Reshaping a nanobody against a Sphaerotilaceae esterase-family protein

The starting design is a 125-residue nanobody that sits across several surface loops of its target, a phospholipase/carboxylesterase/thioesterase domain-containing protein from Sphaerotilaceae. All structures and effects on binding described here are computed, and none has been measured.

Target: MSIDPPANATPTPPAIVHLPASGAVDLCFVLLHGVGGDAASMAPLREALREQYPQAALVSLNGPEALADGGQAWFDVQGLDADTLLQRLDAALPALVQRIQAWGQHFELSWERVALAGFSQGATMALEAVQAQDQLAGRVLAFSGGHARAPQHAPQEVSLHLLHGLADELVPYQPVVAMARSLVALGADVTADVLPEVGHALHPKLVERGMEQLRTFVPARVWRSAMEAAQAQKDQEEEQAQADGAKPQA

Starting nanobody: DVQLVESGGGLVNPGGSLRLSCAASGRTSGILAMGWFRQAPGKEREFVVAITVYGYTKDAVSLEGRFTISRDNAKNTVYLQINSLRPEDTAVYYCASIRVFDGISVRRPESYDYWGQGTLVTVSS

Backbone model:
């Protein structure tokens, strides 16, 4: 019989982990559900990622707050206002950052090979996490959610994909579009997609658009490397031309 | 579970105003939205207005902005302000809450998990 005092909090349910069939993990997606969901509720996105990235580990996390009628949350939403939102979010972020880093370390992956994908409150947590911690993930897919506060800087070397429904009545798209413009003004690498006839759900159209963005979007860091290589080639060609051409009569 | 108790209904003259209250108690954590619906005699329950956990509001366009929702987080209460009352506004008004959202619309009664007993508003003709 234990004489220790009882714990003050319910333990967080374990993550749902899917590994590549090959056993070799080249990428890790960390999936973050919305209020009242859980790791299992991310299954539509998890299945789409499994099909497109058979080389990826897919880690669906559970939020630490158990709700009275079932499901999880990243922080309590009861009695939320502008100040308590930021307070609760800021209190929850350090643990989330540590969990994301631990999974990347577990698979022996650099941060560029880690991606976050969140729905609703989970999207907000993902966006705020890369805002708070440099070199946490190389990509964020934010489904039906945005920043809790105006972003303070461009997250370095992170591509952000905002995916939202035009008909979303829980989280309207307009503030998310405004946030995307703010991120672009700060120099962030951002896409924003607002799809017609889509409400507040991890909708198949949003998921497919997210998969398309992952396939086709070239991150700014890749473009910068290509531009640097092209300039270096141009400089080398000019140096050779000067060395070859010495005569003033041309 | 969640218990919702409406109050503030009554008899009112055309052109008048009324404020309804809905107090939520019990396991209120995780509520994503609260809304007002109404049902006139012989009609289906219709959407009036809703407010989300993040403070965003959605109202029925047909009601021409005469119905406004607000909340008092300290009291766990939402309010419905009804202005420029008309005889056709006579109905039982219901408060409802969403805990598990089906992703379709806050305007649908089927999206709401818990309902109050209703409060009658009568506008004299």
């Amino acid at each position: 019989m234990s004489i220790d005092p009882p714990a003050n909090a319910t333990p967080t349910p374990p993550a749902i982990v899917h590994l590549p069939a090959s056993g070799a993990v080249d990428l890790c997606f960390v999936l973050l559900h919305g209020v009242g969901g859980d790791a299992a509720s991310m299954a539509p996105l998890r299945e789409a990622l499994r099909e497109q990235y058979p080389q990826a580990a897919l880690v669906s996390l559970n939020g630490p707050e158990a709700l009275a009628d079932g499901g999880q949350a990243w922080f309590d939403v009861q009695g939320l206002d502008a100040d308590t939102l930021l307070q609760r979010l800021d209190a929850a972020l350090p643990a989330l950052v540590q969990r994301i880093q631990a999974w990347g370390q577990h698979f022996e992956l650099s941060w560029e090979r880690v991606a976050l994908a969140g729905f609703s409150q989970g999207a907000t947590m993902a966006l705020e996490a890369v805002q708070a911690q440099d070199q946490l993930a190389g990509r964020v897919l934010a489904f039906s959610g945005g920043h809790a506060r105006a972003p303070q800087h461009a997250p370095q070397e992170v591509s952000l994909h905002l995916l939202h429904g035009l008909a979303d009545e829980l989280v309207p798209y307009q503030p998310v579009v405004a946030m995307a413009r703010s991120l672009v003004a700060l120099g962030a690498d951002v896409t924003a997609d607002v799809l017609p006839e889509v409400g507040h759900a991890l909708h198949p159209k949003l998921v497919e658009r997210g998969m398309e963005q992952l396939r086709t979007f070239v991150p700014a860091r890749v473009w910068r490397s290509a531009m640097e290589a092209a300039q270096a080639q141009k400089d080398q060609e000019e140096e050779q031309a000067q060395a070859d051409g010495a005569k003033p009569q041309a | 579970d969640v218990q919702l108790v409406e109050s503030g209904g009554g008899l009112v003259n055309p052109g008048g105003s009324l404020r309804l209250s809905c107090a939520a108690s019990g396991r209120t954590s995780g509520i994503l939205a609260m809304g007002w619906f109404r049902q006139a005699p012989g009609k289906e329950r219709e959407f009036v207005v809703a407010i989300t956990v993040y403070g965003y509001t959605k109202d029925a366009v047909s009601l021409e902005g005469r119905f406004t929702i607000s909340r008092d987080n300290a009291k766990n209460t939402v309010y419905l302000q009804i202005n420029s009352l008309r005889p056709e506004d006579t109905a039982v008004y219901y408060c409802a809450s969403i805990r598990v959202f089906d992703g379709i619309s806050v305007r649908r009664p089927e999206s709401y998990d818990y309902w109050g007993q209703g409060t009658l508003v009568t506008v004299s003709s």

Residues are numbered sequentially along each chain, with no antibody scheme. The nanobody's CDR2 lays Val53, Tyr54 and Tyr56 on a hydrophobic stretch formed by the target's Val77, Leu80, Val171, Pro172 and Pro175. From CDR3, Arg99 and Arg107 form salt bridges with target Asp69 and Glu169 respectively, while Phe101 rests against target Leu170 and His200. CDR1 reaches target Ala68 and Gln78, and framework residues Arg71 and Asn73 hydrogen-bond to the backbone of target Leu80. Changes are always to the nanobody, and each mutant is built on and compared with the reference, the best design so far.

Arg99→Gly/Phe101→Leu is strongly disfavored by the calculation. Glycine has no side chain to pair with target Asp69, and leucine offers less surface than the ring that lay against target Leu170 and His200. The mutant cannot be placed reliably, and either loss could be responsible.

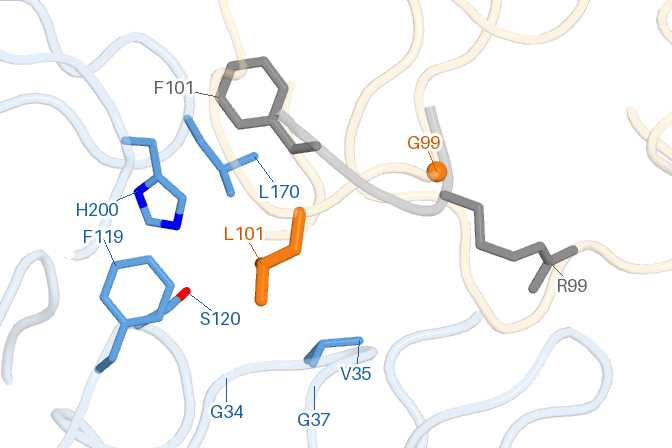
Phe101→Leu and Arg99→Gly near target Val35, Leu170 and His200, with old side chains in gray, new ones in orange and target residues in blue. The close-ups each come from a single predicted structure, whose polar contacts are dashed; the description keeps to bonds found in a majority of the models.

Tyr54→Val is expected to reduce affinity sharply. The CDR2 tyrosine spans target Leu80 and Val171, and with valine no dependable binding arrangement emerges. Valine is hydrophobic too, so the position probably needs the reach and breadth of a ring.

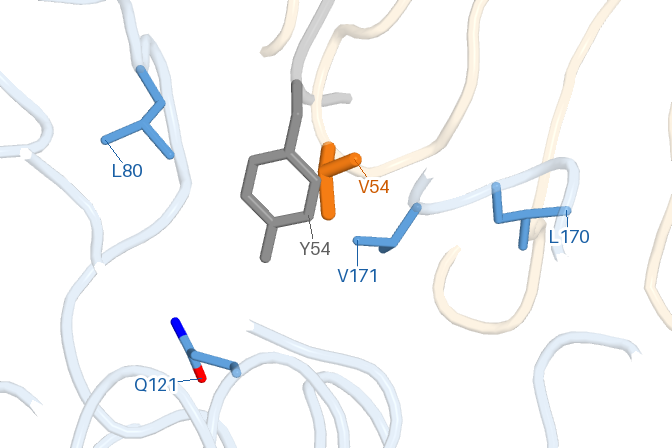
Tyr54→Val beside target Leu80, Leu170 and Val171.

With Tyr54→Glu/Arg107→Val, the modelled interface deteriorates severely. A carboxylate replaces the ring on the Leu80 and Val171 patch, valine cannot make Arg107's salt bridge to target Glu169, and the placement is again uncertain. Charge on a greasy surface is a plausible cause, though the changes are not separated.

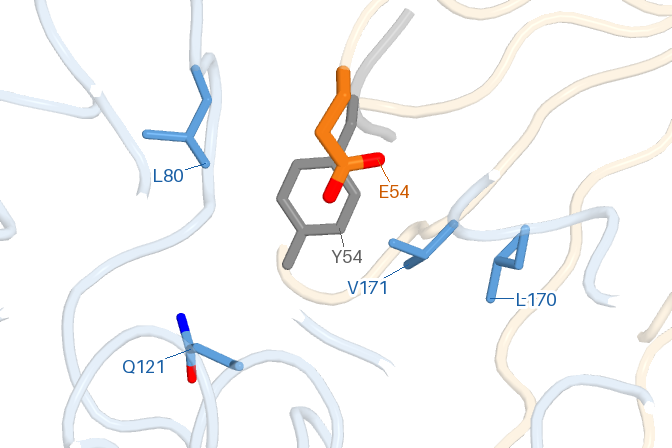
Tyr54→Glu among target Leu80, Gln121, Leu170 and Val171.

Lys58→Tyr/Ser105→Trp is favored by the calculation and becomes the reference. In CDR2, Lys58 only grazed target Glu169, whereas tyrosine lies against it and hydrogen-bonds to its backbone. In CDR3, tryptophan trades the serine's hydrogen bond to Glu169 for contact with target Ala167 and Gly199. Elsewhere, the nanobody's Tyr54 gains target Leu170 and its Ile104 meets target His200, while its Arg27 loses a salt bridge to Asp69 and its Phe101 leaves Leu170. This comparison cannot apportion the gain.

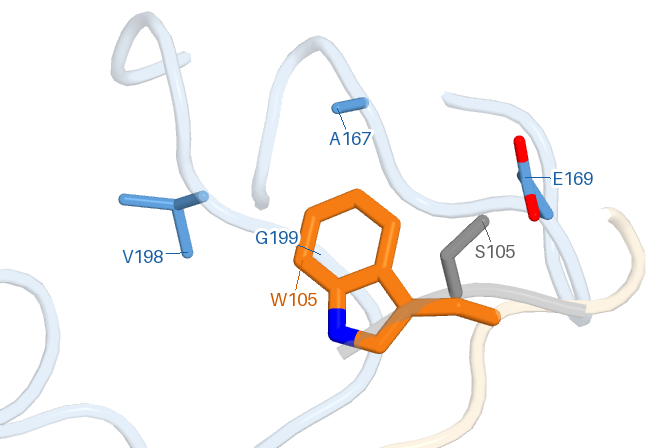
Ser105→Trp with target Ala167, Glu169, Val198 and Gly199.

The modelled interface improves with Thr28→Leu/Arg107→Glu, and both changes are carried forward. In CDR1, leucine leans on target Gln78 where threonine made a hydrogen bond. Glu107 replaces a salt bridge with a like charge near target Glu169, and the nanobody's Ile104 loses a backbone hydrogen bond to His200. The contacts do not explain the gain, but that salt bridge is evidently dispensable here.

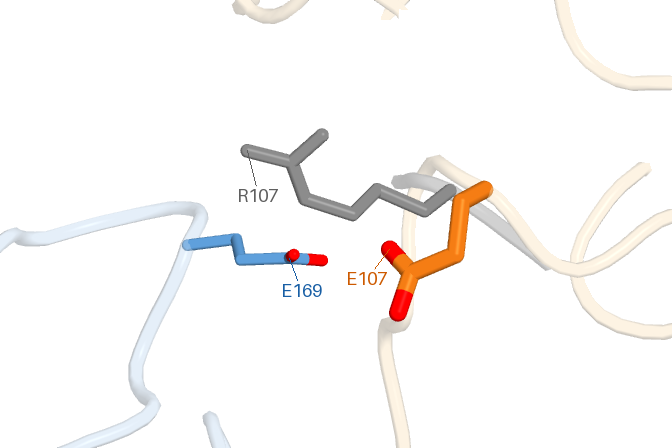
Arg107→Glu next to target Glu169.

Leu28→Phe leaves predicted affinity about the same, so leucine stays. The ring gives up target Gln78 and only brushes Ala68. The nanobody's Arg27 loses its hold on Ala68, while its Arg99 gains a hydrogen bond to the backbone of target Gly70. These shifts may roughly cancel.

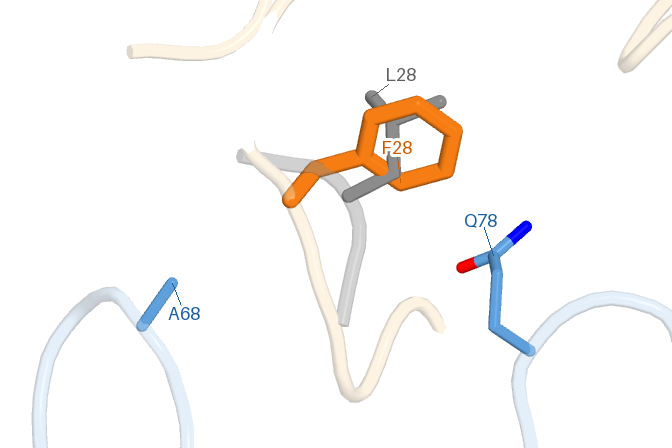
Leu28→Phe near target Ala68 and Gln78.

The calculation heavily disfavors Tyr54→Val/Phe101→Met. In this reference, Tyr54 covers target Leu80, Leu170 and Val171, and Phe101 lies by target Gly36, Gly37 and Ser41. Without the two rings, no trustworthy complex is found. Valine at 54 was already damaging alone, so little can be concluded about methionine.

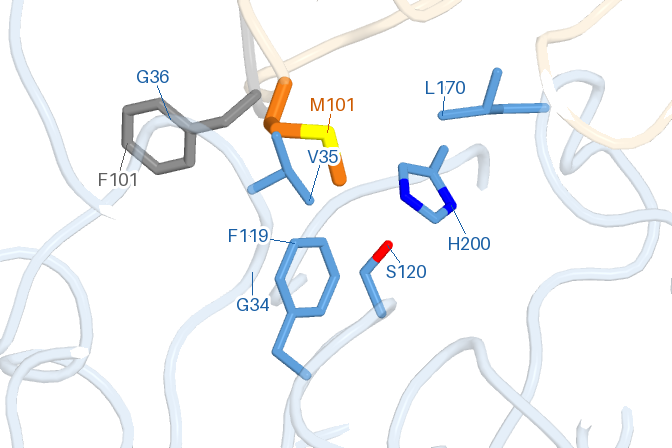
Phe101→Met with target Gly34, Val35, Gly36, Phe119, Leu170 and His200.

A large loss of affinity is predicted for Ser29→Phe. This CDR1 serine hydrogen-bonds to the backbone of target Ala68, and the mutant has no well-defined position on the target. Phenylalanine lacks the hydroxyl and may be too bulky for so close an approach.

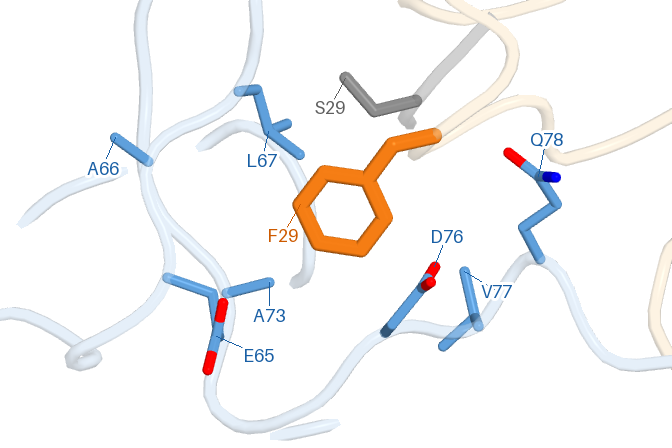
Ser29→Phe among target Ala66, Leu67, Asp76, Val77 and Gln78.

Ile31→Val/Asp102→Tyr is expected to reduce affinity. Either side chain at 31, in CDR1, makes only marginal contact with target Val77. In CDR3, Asp102 rests on target Ala201, and tyrosine keeps that contact while adding target Phe119. The added contact brings no net benefit, for reasons the model leaves unclear.

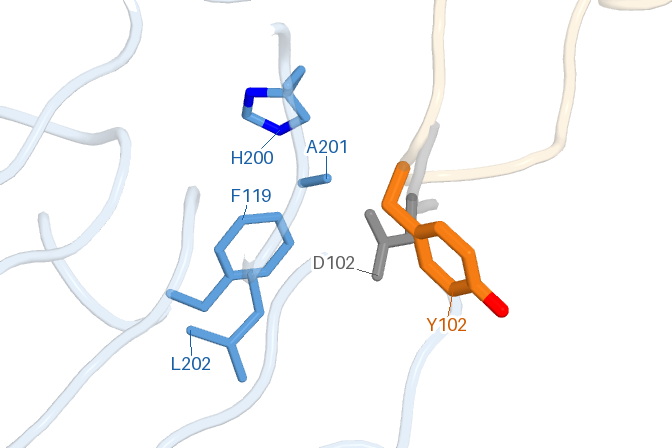
Asp102→Tyr with target Phe119, His200, Ala201 and Leu202.

Trp105→Ser is expected to enhance affinity and becomes the reference. Restoring serine gives up target Ala167 and Gly199 but recovers the hydrogen bond to Glu169. A small donor seems to suit this acidic neighbor better than a large ring, which suggests that Tyr58 drove the earlier joint gain.

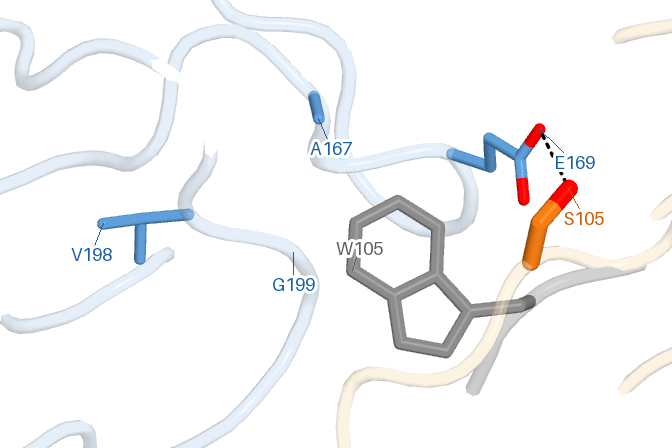
Trp105→Ser with target Ala167, Glu169, Val198 and Gly199.

The modelled interface deteriorates markedly with Arg99→Asn/Asp102→Trp. Short, neutral asparagine scarcely reaches target Asp69, and the salt bridge is gone. Tryptophan spreads over target Glu169, Leu170 and His200, where aspartate only skimmed His200 and Ala201. That extra surface either fails to compensate or does harm itself.

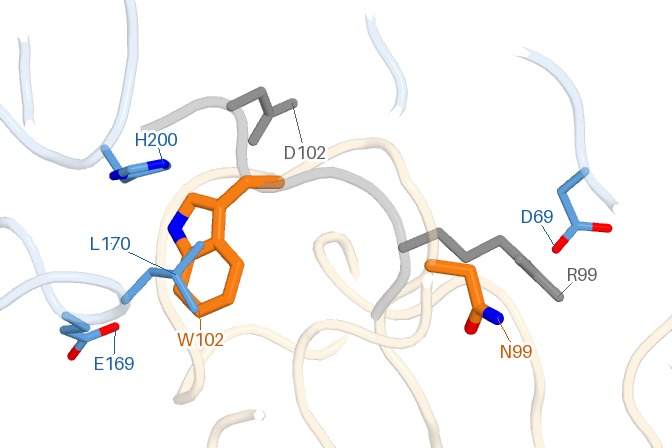
Asp102→Trp and Arg99→Asn with target Asp69, Glu169, Leu170 and His200, the old binder laid onto the new pose.

Tyr58→His/Arg99→Asn is strongly disfavored in the calculation. Histidine preserves the tyrosine's contacts with target Glu169, and asparagine manages a hydrogen bond to target Asp69. The nanobody's Tyr114 gains contact with Asp69, but its Tyr54 loses Leu170 and its Gly103 loses a backbone hydrogen bond to His200. The missing charge at 99 is a likely contributor.

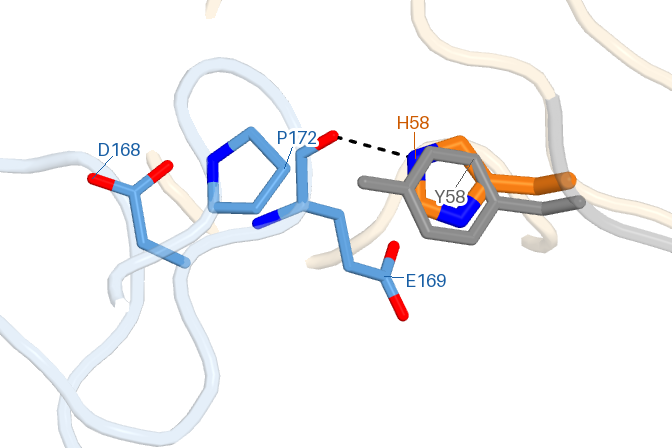
Tyr58→His beside target Asp168, Glu169 and Pro172.

For Leu28→Thr/Arg99→Asn, predicted affinity drops steeply. Threonine regains its hydrogen bond to target Gln78 in place of leucine's contact, while asparagine sits almost clear of target Asp69. Asn99 is common to three poor mutants, which points toward it, although it never appears alone.

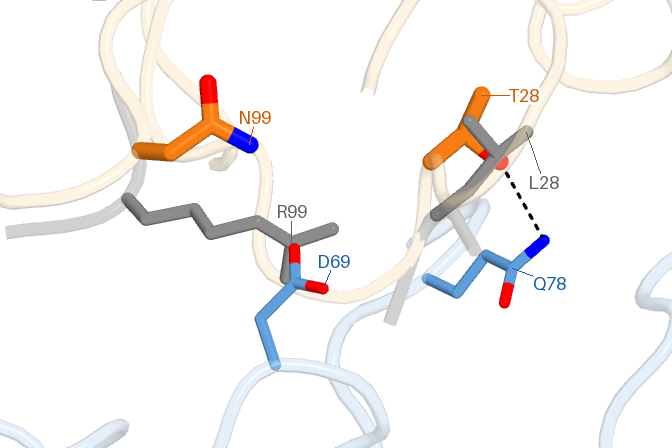
Arg99→Asn and Leu28→Thr with target Asp69 and Gln78.

Val53→Met/Arg99→His makes the modelled interface much poorer. Valine touched both Val77 and Leu80 of the target, but methionine keeps only Val77, and the neighboring Tyr54 also loses Leu80. Histidine, mostly uncharged at neutral pH, offers target Asp69 a hydrogen bond instead of a salt bridge. Both contact patches are disturbed, so either may matter.

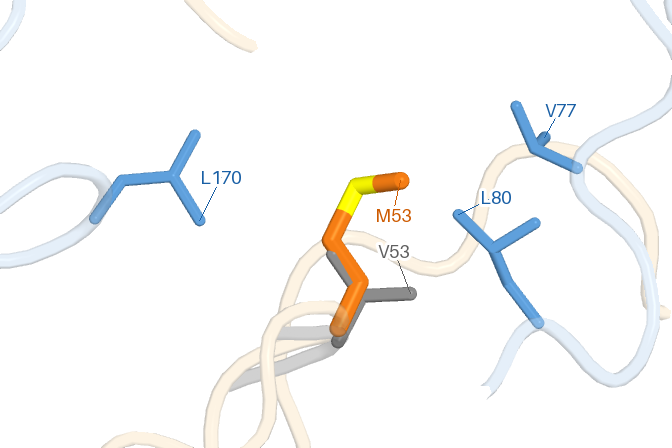
Val53→Met with target Val77, Leu80 and Leu170.

Tyr56→Phe/Asp102→Trp is expected to reduce affinity greatly. Phenylalanine stays against target Pro172 as tyrosine did, and tryptophan, like the aspartate before it, hardly meets target His200. The contacts offer little explanation, though every mutant with a large ring at 102 has fared poorly.

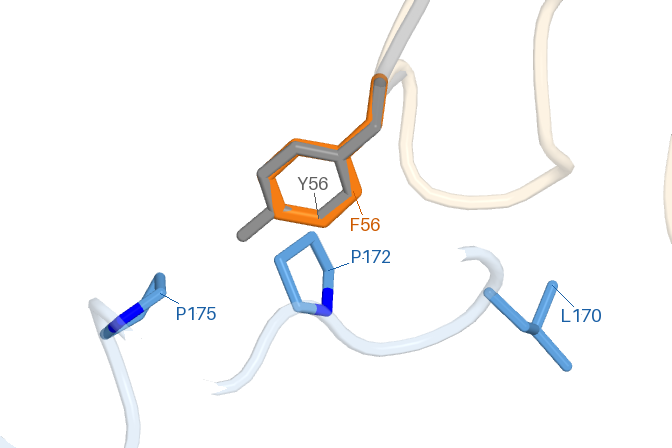
Tyr56→Phe near target Leu170, Pro172 and Pro175.

The best design overall therefore carries Thr28→Leu/Lys58→Tyr/Arg107→Glu. The calculation favors it by a wide margin over the start and models its interface with confidence.

Final nanobody: DVQLVESGGGLVNPGGSLRLSCAASGRLSGILAMGWFRQAPGKEREFVVAITVYGYTYDAVSLEGRFTISRDNAKNTVYLQINSLRPEDTAVYYCASIRVFDGISVERPESYDYWGQGTLVTVSS

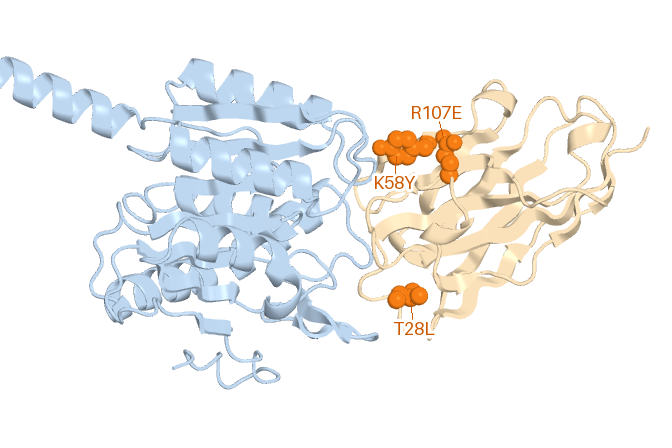
The final complex, with the target in pale blue, the nanobody in pale orange and side chains that differ from the start as orange spheres.

The predictions favor a binder that covers the target's Leu80, Leu170 and Val171 with a broad ring, Tyr54, and keeps a long positive side chain, Arg99, against target Asp69. Around target Glu169 they favor neutral hydrogen-bonding residues, Tyr58 and Ser105, with no need for a salt bridge from 107. Small, polar Ser29 suits the backbone of target Ala68, while position 28 accepts leucine or phenylalanine. Val53, Tyr56 and Phe101 supply hydrophobic contact and are reasonable to keep, though none was changed alone.

The predictions argue against a short or charged residue at 54 and bulky rings at 29 and 105. On evidence from paired changes only, they also discourage removing the charge at 99 or placing a large aromatic at 102.